The target, a PPOX class F420-dependent oxidoreductase from Actinomycetota, poses a problem of mixed chemistry. Its site combines nonpolar side chains with charged groups and exposed backbone, so a binder must cover the former while compensating the latter for any water it displaces.

Target sequence: MPTTPLPPEAQDMLRHANPAVMATLRPDGTPVSTATGYMWEGGRILISLDESRVRIKHLRRDPRVTLTVFDGDDWYTHLTLIGRVTEMYEDDGLRDIDRMALHITGSPYPDRVRLRISAWIEVERWHSWKVANDGPAFTEAPS

Starting minibinder, 77 residues: MVWPADIFIDSDDPHEQIRFFKKTLAELTARAAELAAILAAGPDGDEYEEAEEEYFMTMFSQRHVRKRLARAYAALQ

This is the structural model for those sequences.
């Protein structure tokens, strides 16, 4: 399934290991945010959650998420992705978290025992500051 | 412990920048090793979650500091 077209500059920003904040919704609608690692791959965002995270249950109930990615050297430069988790599964052999950890840290993920859940986010809308200044062709206010 | 605010310096002097960022990079490297050990031990609950967040943020800070060091060294040429 193709994602919302992101311009090349936004995709380049996502490909770099940059800090990100993910927001999800509790059952009562309260937003909760956390700093997270991520990976941009195949037109989607990969995140990894250890098996004990209550966020897994929240996402199963309401898959809506936002992910705001900041340039690590200039926080005024950032990109917000609005989308939903469309796929969640147990990370067999820690393959997904290791791929993410290698990308971010240069090493496999340190915890070899705890099970992890991989979640893939499909992007529906986006906006940015100092990245591309463009949104989807028909759905955003002028940027 | 190194916090994100400790990775910025208000100076245009490359020599001051190099001194600052070398020290900061050493501290971040030591902290990353501590956090990796905590994660490998697999503590329960909040300790694990806090360590994972700090682990990734420490790595992003290292990337920033390495870039700043390279820039400061280049400025001496």
């Amino acid at each position: 399934m193709p994602t919302t077209p992101l311009p090349p500059e936004a995709q380049d920003m996502l490909r770099h290991a940059n800090p990100a904040v993910m927001a999800t919704l509790r059952p009562d609608g309260t937003p909760v945010s956390t700093a997270t690692g991520y990976m941009w791959e195949g037109g989607r965002i990969l995140i990894s959650l250890d098996e004990s995270r209550v966020r897994i249950k929240h996402l199963r109930r309401d898959p809506r998420v936002t992910l705001t990615v900041f340039d690590g050297d200039d926080w005024y430069t950032h990109l917000t992705l609005i989308g939903r988790v469309t796929e969640m599964y147990e990370d067999d052999g820690l393959r997904d978290i290791d791929r993410m950890a290698l990308h971010i840290t240069g090493s496999p993920y340190p915890d070899r025992v705890r099970l992890r859940i991989s979640a893939w986010i499909e992007v529906e809308r986006w906006h940015s500051w100092k990245v591309a200044n463009d949104g989807p062709a028909f759905t955003e206010a002028p940027s | 412990m190194v916090w994100p605010a400790d990775i910025f310096i208000d100076s245009d002097d490359p020599h001051e920048q190099i001194r600052f960022f070398k020290k900061t990079l050493a501290e971040l490297t030591a902290r990353a090793a501590e956090l990796a050990a905590i994660l490998a031990a697999g503590p329960d609950g909040d300790e694990y979650e806090e360590a994972e967040e700090e682990y990734f943020m420490t790595m992003f800070s290292q990337r920033h500091v390495r870039k700043r060091l390279a820039r400061a060294y280049a400025a001496l040429q």

All structures and outcomes here are computed predictions, with none measured at the bench. Each variant is compared with the baseline, the best design up to that point, and every change is in the binder.

## Variant 1: Leu39Arg

Leu39Arg is expected to reduce affinity sharply. Leucine, in the binder's first helix, rests against target Tyr109 and Pro110; with arginine, the binder cannot be placed reliably. A long, charged side chain probably suits these rings poorly.

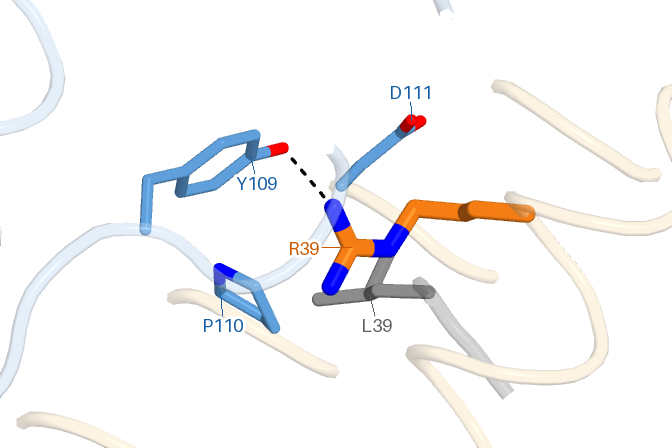
Leu39Arg, with the old side chain gray, the new one orange, and target Tyr109, Pro110 and Asp111 blue. The close-ups each come from a single predicted structure, whose polar contacts are dashed; the text follows the consensus of the predictions, so the two can differ.

## Variant 2: Leu39Val

Leu39Val leaves predicted affinity about level, and leucine stays. Valine still reaches target Tyr109 and Pro110, suggesting that a smaller hydrocarbon can do the same job.

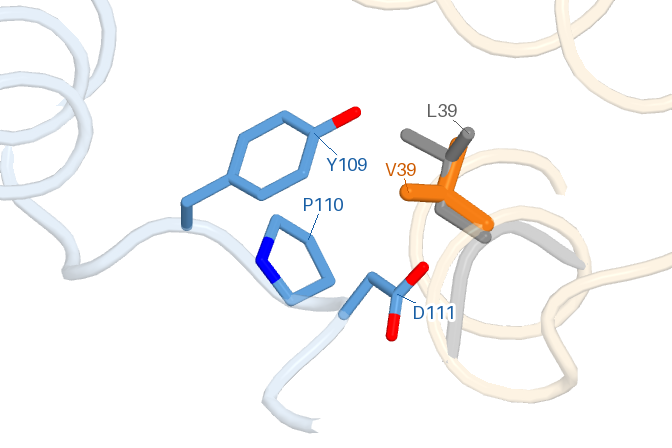
Leu39Val beside target Tyr109, Pro110 and Asp111.

## Variant 3: Glu49Trp and Phe56Gln

Together, Glu49Trp and Phe56Gln bring a large predicted loss. In the baseline's second helix, Glu49 forms a salt bridge with target Arg53, while Phe56 lies against target Ile104, Thr105 and Tyr109. The variant yields no dependable complex, and losing either the charge pair or the aromatic packing could be responsible.

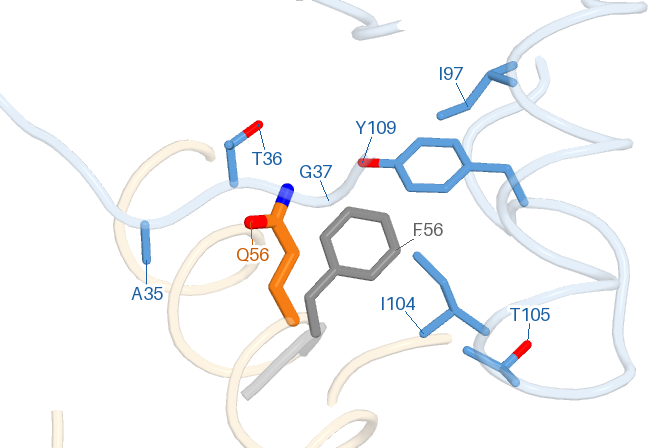
Phe56Gln among target residues including Ile97, Ile104, Thr105 and Tyr109.

## Variant 4: Ala40Leu

Ala40Leu underperforms in silico. This first-helix alanine grazes target Pro110 and Asp111, and leucine only brushes Pro110. The added bulk buys no firm contact locally, while binder Glu53 loses its hydrogen bond to target Thr34, which may contribute.

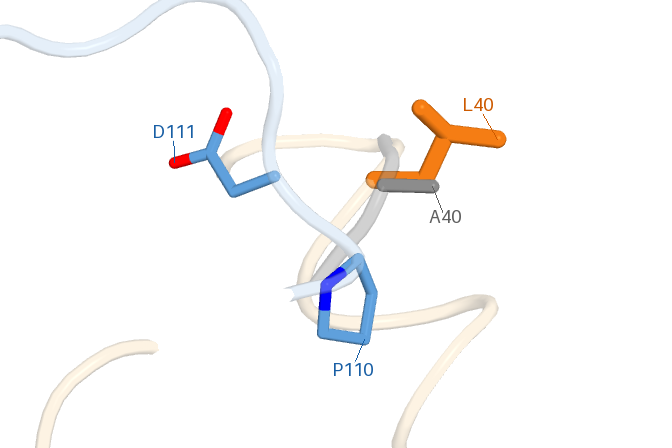
Ala40Leu near target Pro110 and Asp111.

## Variant 5: Met59Gly

Met59Gly gives a predicted gain and enters the baseline. Methionine, in the second helix, leans on target Thr105, which glycine scarcely reaches. However, binder Phe56 gains contact with target Ile97 and Ala101, and binder Met57 with target Thr36. Although glycine usually destabilizes helices, removing this side chain may let its neighbors settle closer.

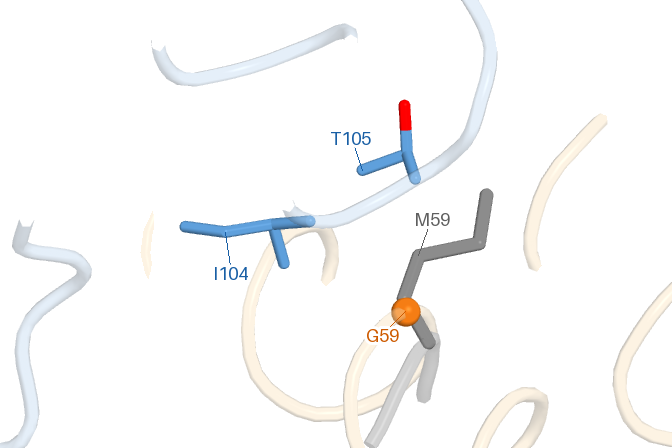
Met59Gly opposite target Ile104 and Thr105.

## Variant 6: Phe60Asn

Phe60Asn is expected to enhance affinity and is carried forward. The second-helix phenylalanine spans target Ala17, Asn18, Pro19, Gly37 and Ile104; asparagine keeps only Asn18 and Pro19. Meanwhile, Trp3 and Pro4 in the binder's N-terminal loop meet target Pro19, and Trp3 also reaches target Phe70. This new packing may outweigh the contacts surrendered.

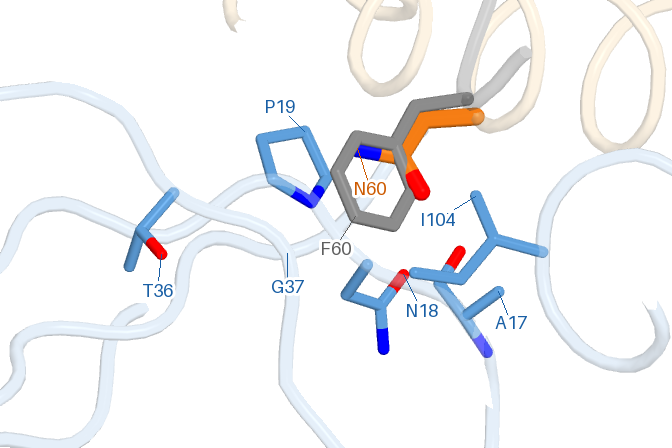
Phe60Asn with target residues including Ala17, Asn18, Pro19 and Ile104.

## Variant 7: Asp6Glu and Asn60Leu

Combining Asp6Glu with Asn60Leu makes little predicted difference, and neither is kept. Binder residue 6 exchanges a hydrogen bond to target Trp75 for packing against it. Leucine adds contact with target Ala17 and Ile104, but binder Lys67 loses its salt bridge to target Asp73, so the effects may cancel.

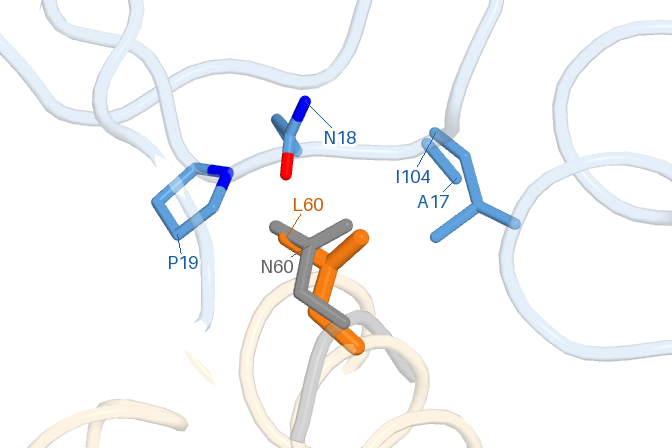
Asn60Leu beside target Ala17, Asn18, Pro19 and Ile104.

## Variant 8: Ala5Met and Tyr55Arg

Ala5Met with Tyr55Arg underperforms severely in silico. Binder Ala5 makes a backbone hydrogen bond with target Gly72 and touches target Trp75, while second-helix Tyr55 covers target Thr105 and Pro110. The variant has no trustworthy bound arrangement. Crowding in the loop and charge in place of an aromatic ring are both plausible causes.

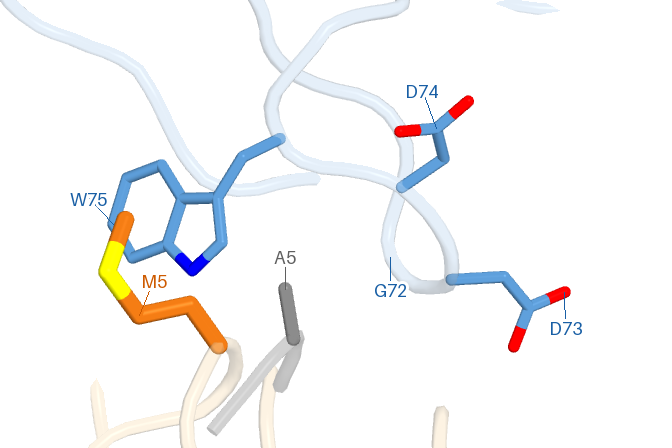
Ala5Met, with the variant laid onto the earlier design's pose, near target Gly72, Asp73, Asp74 and Trp75.

## Variant 9: Asp6Glu

Asp6Glu alone is neutral in silico, so aspartate remains. The longer side chain again rests on target Trp75 instead of hydrogen bonding to it, apparently an even trade.

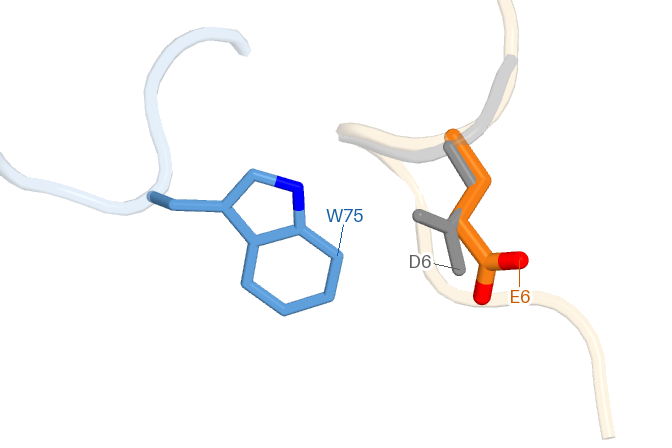
Asp6Glu next to target Trp75.

## Variant 10: Asp6Ala and Leu39His

Asp6Ala and Leu39His together are expected to reduce affinity greatly. Alanine gives up the hydrogen bond to target Trp75, and histidine replaces packing on target Tyr109 and Pro110 with a hydrogen bond to Tyr109. Binder Trp3 and Pro4 also lose contacts. A nonpolar preference at position 39 would fit the arginine and valine results, but Asp6Ala may share the blame.

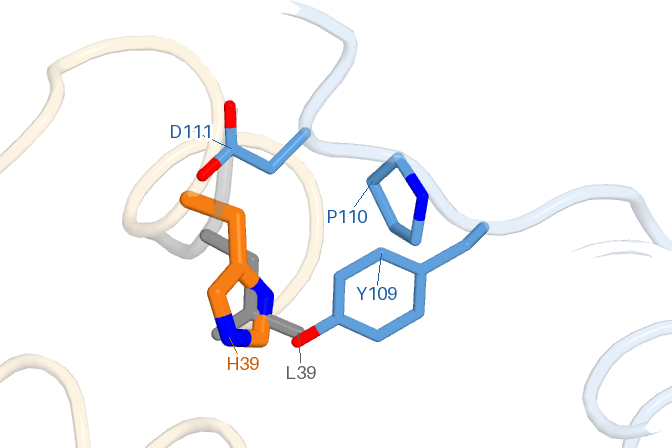
Leu39His alongside target Tyr109, Pro110 and Asp111.

## Variant 11: Ala40Ile

With Ala40Ile, predicted affinity holds steady and the baseline stands. Isoleucine contacts target Pro110 more fully than alanine or leucine does, perhaps offsetting the lost salt bridge between binder Lys67 and target Asp73.

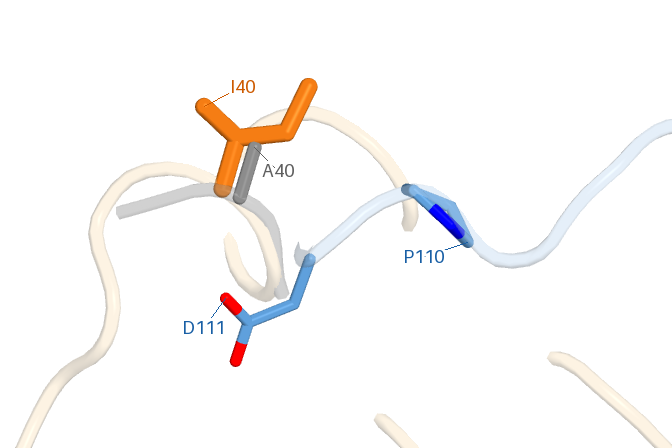
Ala40Ile near target Pro110 and Asp111.

## Variant 12: Ala5Val

Ala5Val produces a predicted loss. Alanine's backbone bond to target Gly72 and its contact with target Trp75 both disappear, and binder Trp3 and Pro4 release target Pro19. Valine branches close to the backbone, which may prevent this loop from lying against the target.

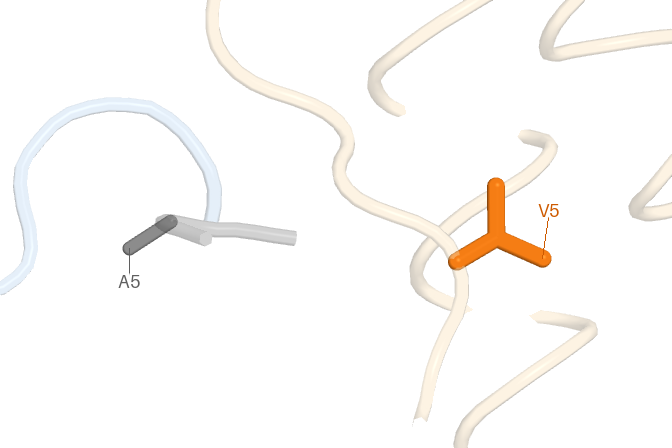
Ala5Val, with the old binder laid onto the new pose and no target residue close enough to draw.

## Variant 13: Ala40Ser and Glu52Tyr

Ala40Ser plus Glu52Tyr roughly matches the baseline in silico and is set aside. Serine hydrogen bonds to the backbone of target Pro110. Second-helix Glu52 pairs with target Arg53 and Arg116 but sits near the like charge of target Asp50. Tyrosine instead lies against target Tyr109 and Arg116 and bonds to the backbone of target Ser48, possibly compensating for the lost salt bridges.

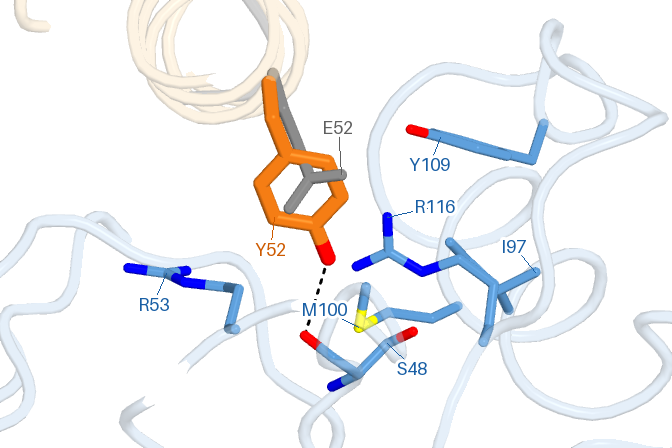
Glu52Tyr amid target residues including Ser48, Arg53, Tyr109 and Arg116.

## Variant 14: Glu53Asn

Glu53Asn, in the second helix, is expected to reduce affinity. Asparagine preserves the hydrogen bond to target Thr34 and adds contact with target Ala35, so local contacts do not explain the result. Farther away, binder Trp3 and Pro4 lose packing, which may matter more.

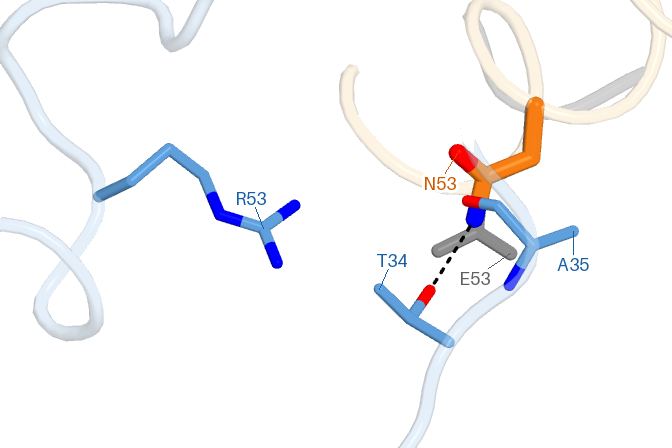
Glu53Asn facing target Thr34, Ala35 and Arg53.

## Variant 15: Phe8Lys and Arg63Ile

Phe8Lys with Arg63Ile outperforms the baseline in silico, and both are adopted. Neither residue at binder loop position 8 makes lasting contact with the target. In the second helix, arginine only skims target Ala17, whereas isoleucine nestles against target Ile104. That hydrophobic pairing is a plausible benefit, though neither change is tested alone.

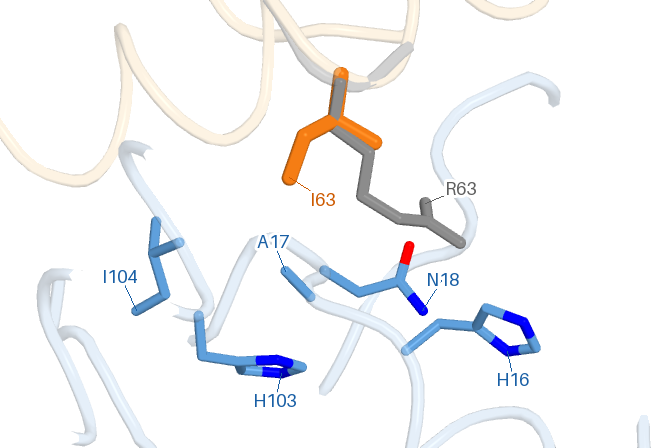
Arg63Ile near target His16, Ala17, Asn18, His103 and Ile104.

## Variant 16: Asp6Gln and Asn60Phe

Asp6Gln and Asn60Phe jointly leave predicted affinity much the same and are not retained. Glutamine loses hold of target Trp75, while phenylalanine regains target Ala17 and Ile104. Asparagine's earlier advantage may therefore depend on the surrounding sequence.

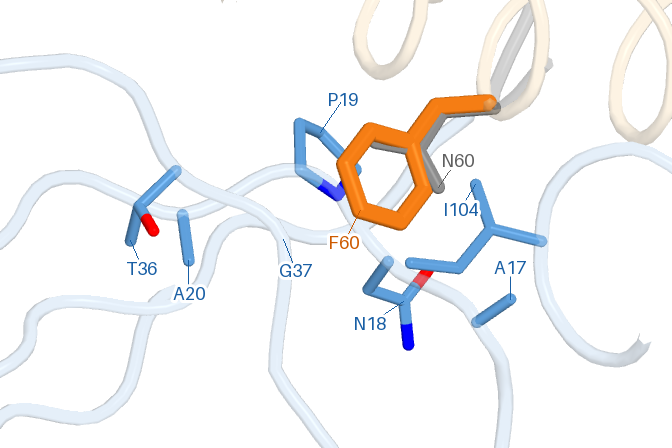
Asn60Phe with target residues including Ala17, Asn18, Pro19 and Ile104.

## Variant 17: Asp6Gln

Asp6Gln by itself brings no appreciable predicted gain or loss, and aspartate stays. Glutamine keeps the packing on target Trp75 without the hydrogen bond, again suggesting that this bond is dispensable.

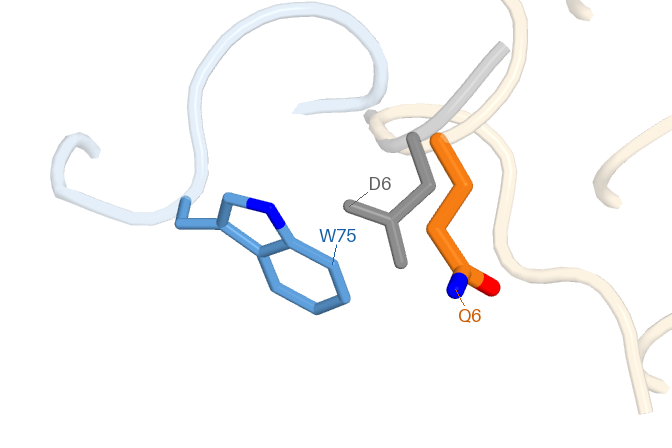
Asp6Gln next to target Trp75.

## The resulting design

The best design is variant 15, which carries Phe8Lys, Met59Gly, Phe60Asn and Arg63Ile. It far outperforms the start in silico, and its interface is modelled with confidence.

Final sequence: MVWPADIKIDSDDPHEQIRFFKKTLAELTARAAELAAILAAGPDGDEYEEAEEEYFMTGNSQIHVRKRLARAYAALQ

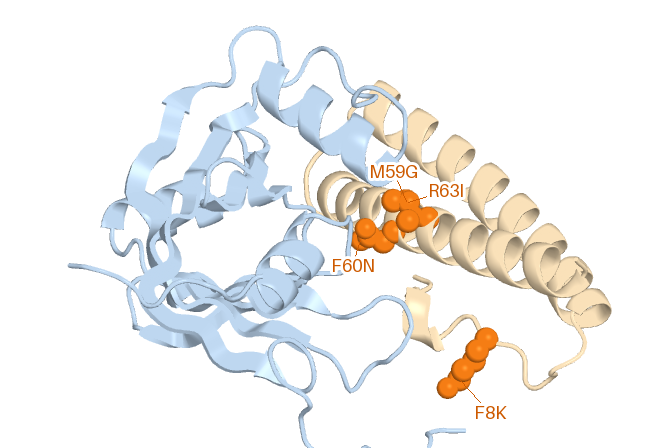
The whole final complex, with the target pale blue, the binder pale orange, and side chains that differ from the start as orange spheres.

## What this target wants

The predictions favor a nonpolar center bordered by polar contacts. Binder Phe56 lies against the target surface running from Ile97 to Thr105, supported by an aromatic Tyr55 and an aliphatic Ile63, with glycine at 59 apparently making room. Leucine or valine at binder position 39 covers target Tyr109 and Pro110. Around this center, binder Tyr48 hydrogen bonds to target Tyr109 and Asp111, and binder glutamates 49, 52 and 53 engage target Arg53, Arg116 and Thr34, respectively.

They also favor an N-terminal loop held close, with binder Trp3 and Pro4 on target Pro19 and a small alanine at position 5 bonding through its backbone to target Gly72. Binder positions 6 and 60 accept several chemistries, and 52 tolerates tyrosine, at least alongside Ser40.

The single changes to avoid are arginine at 39, leucine at 40, valine at 5 and asparagine at 53. Polar replacements for the aromatics at 55 and 56 also look risky, though that evidence comes only from paired changes. Across the series, a side chain's predicted value seems to depend as much on how the rest of the binder settles as on its own contacts.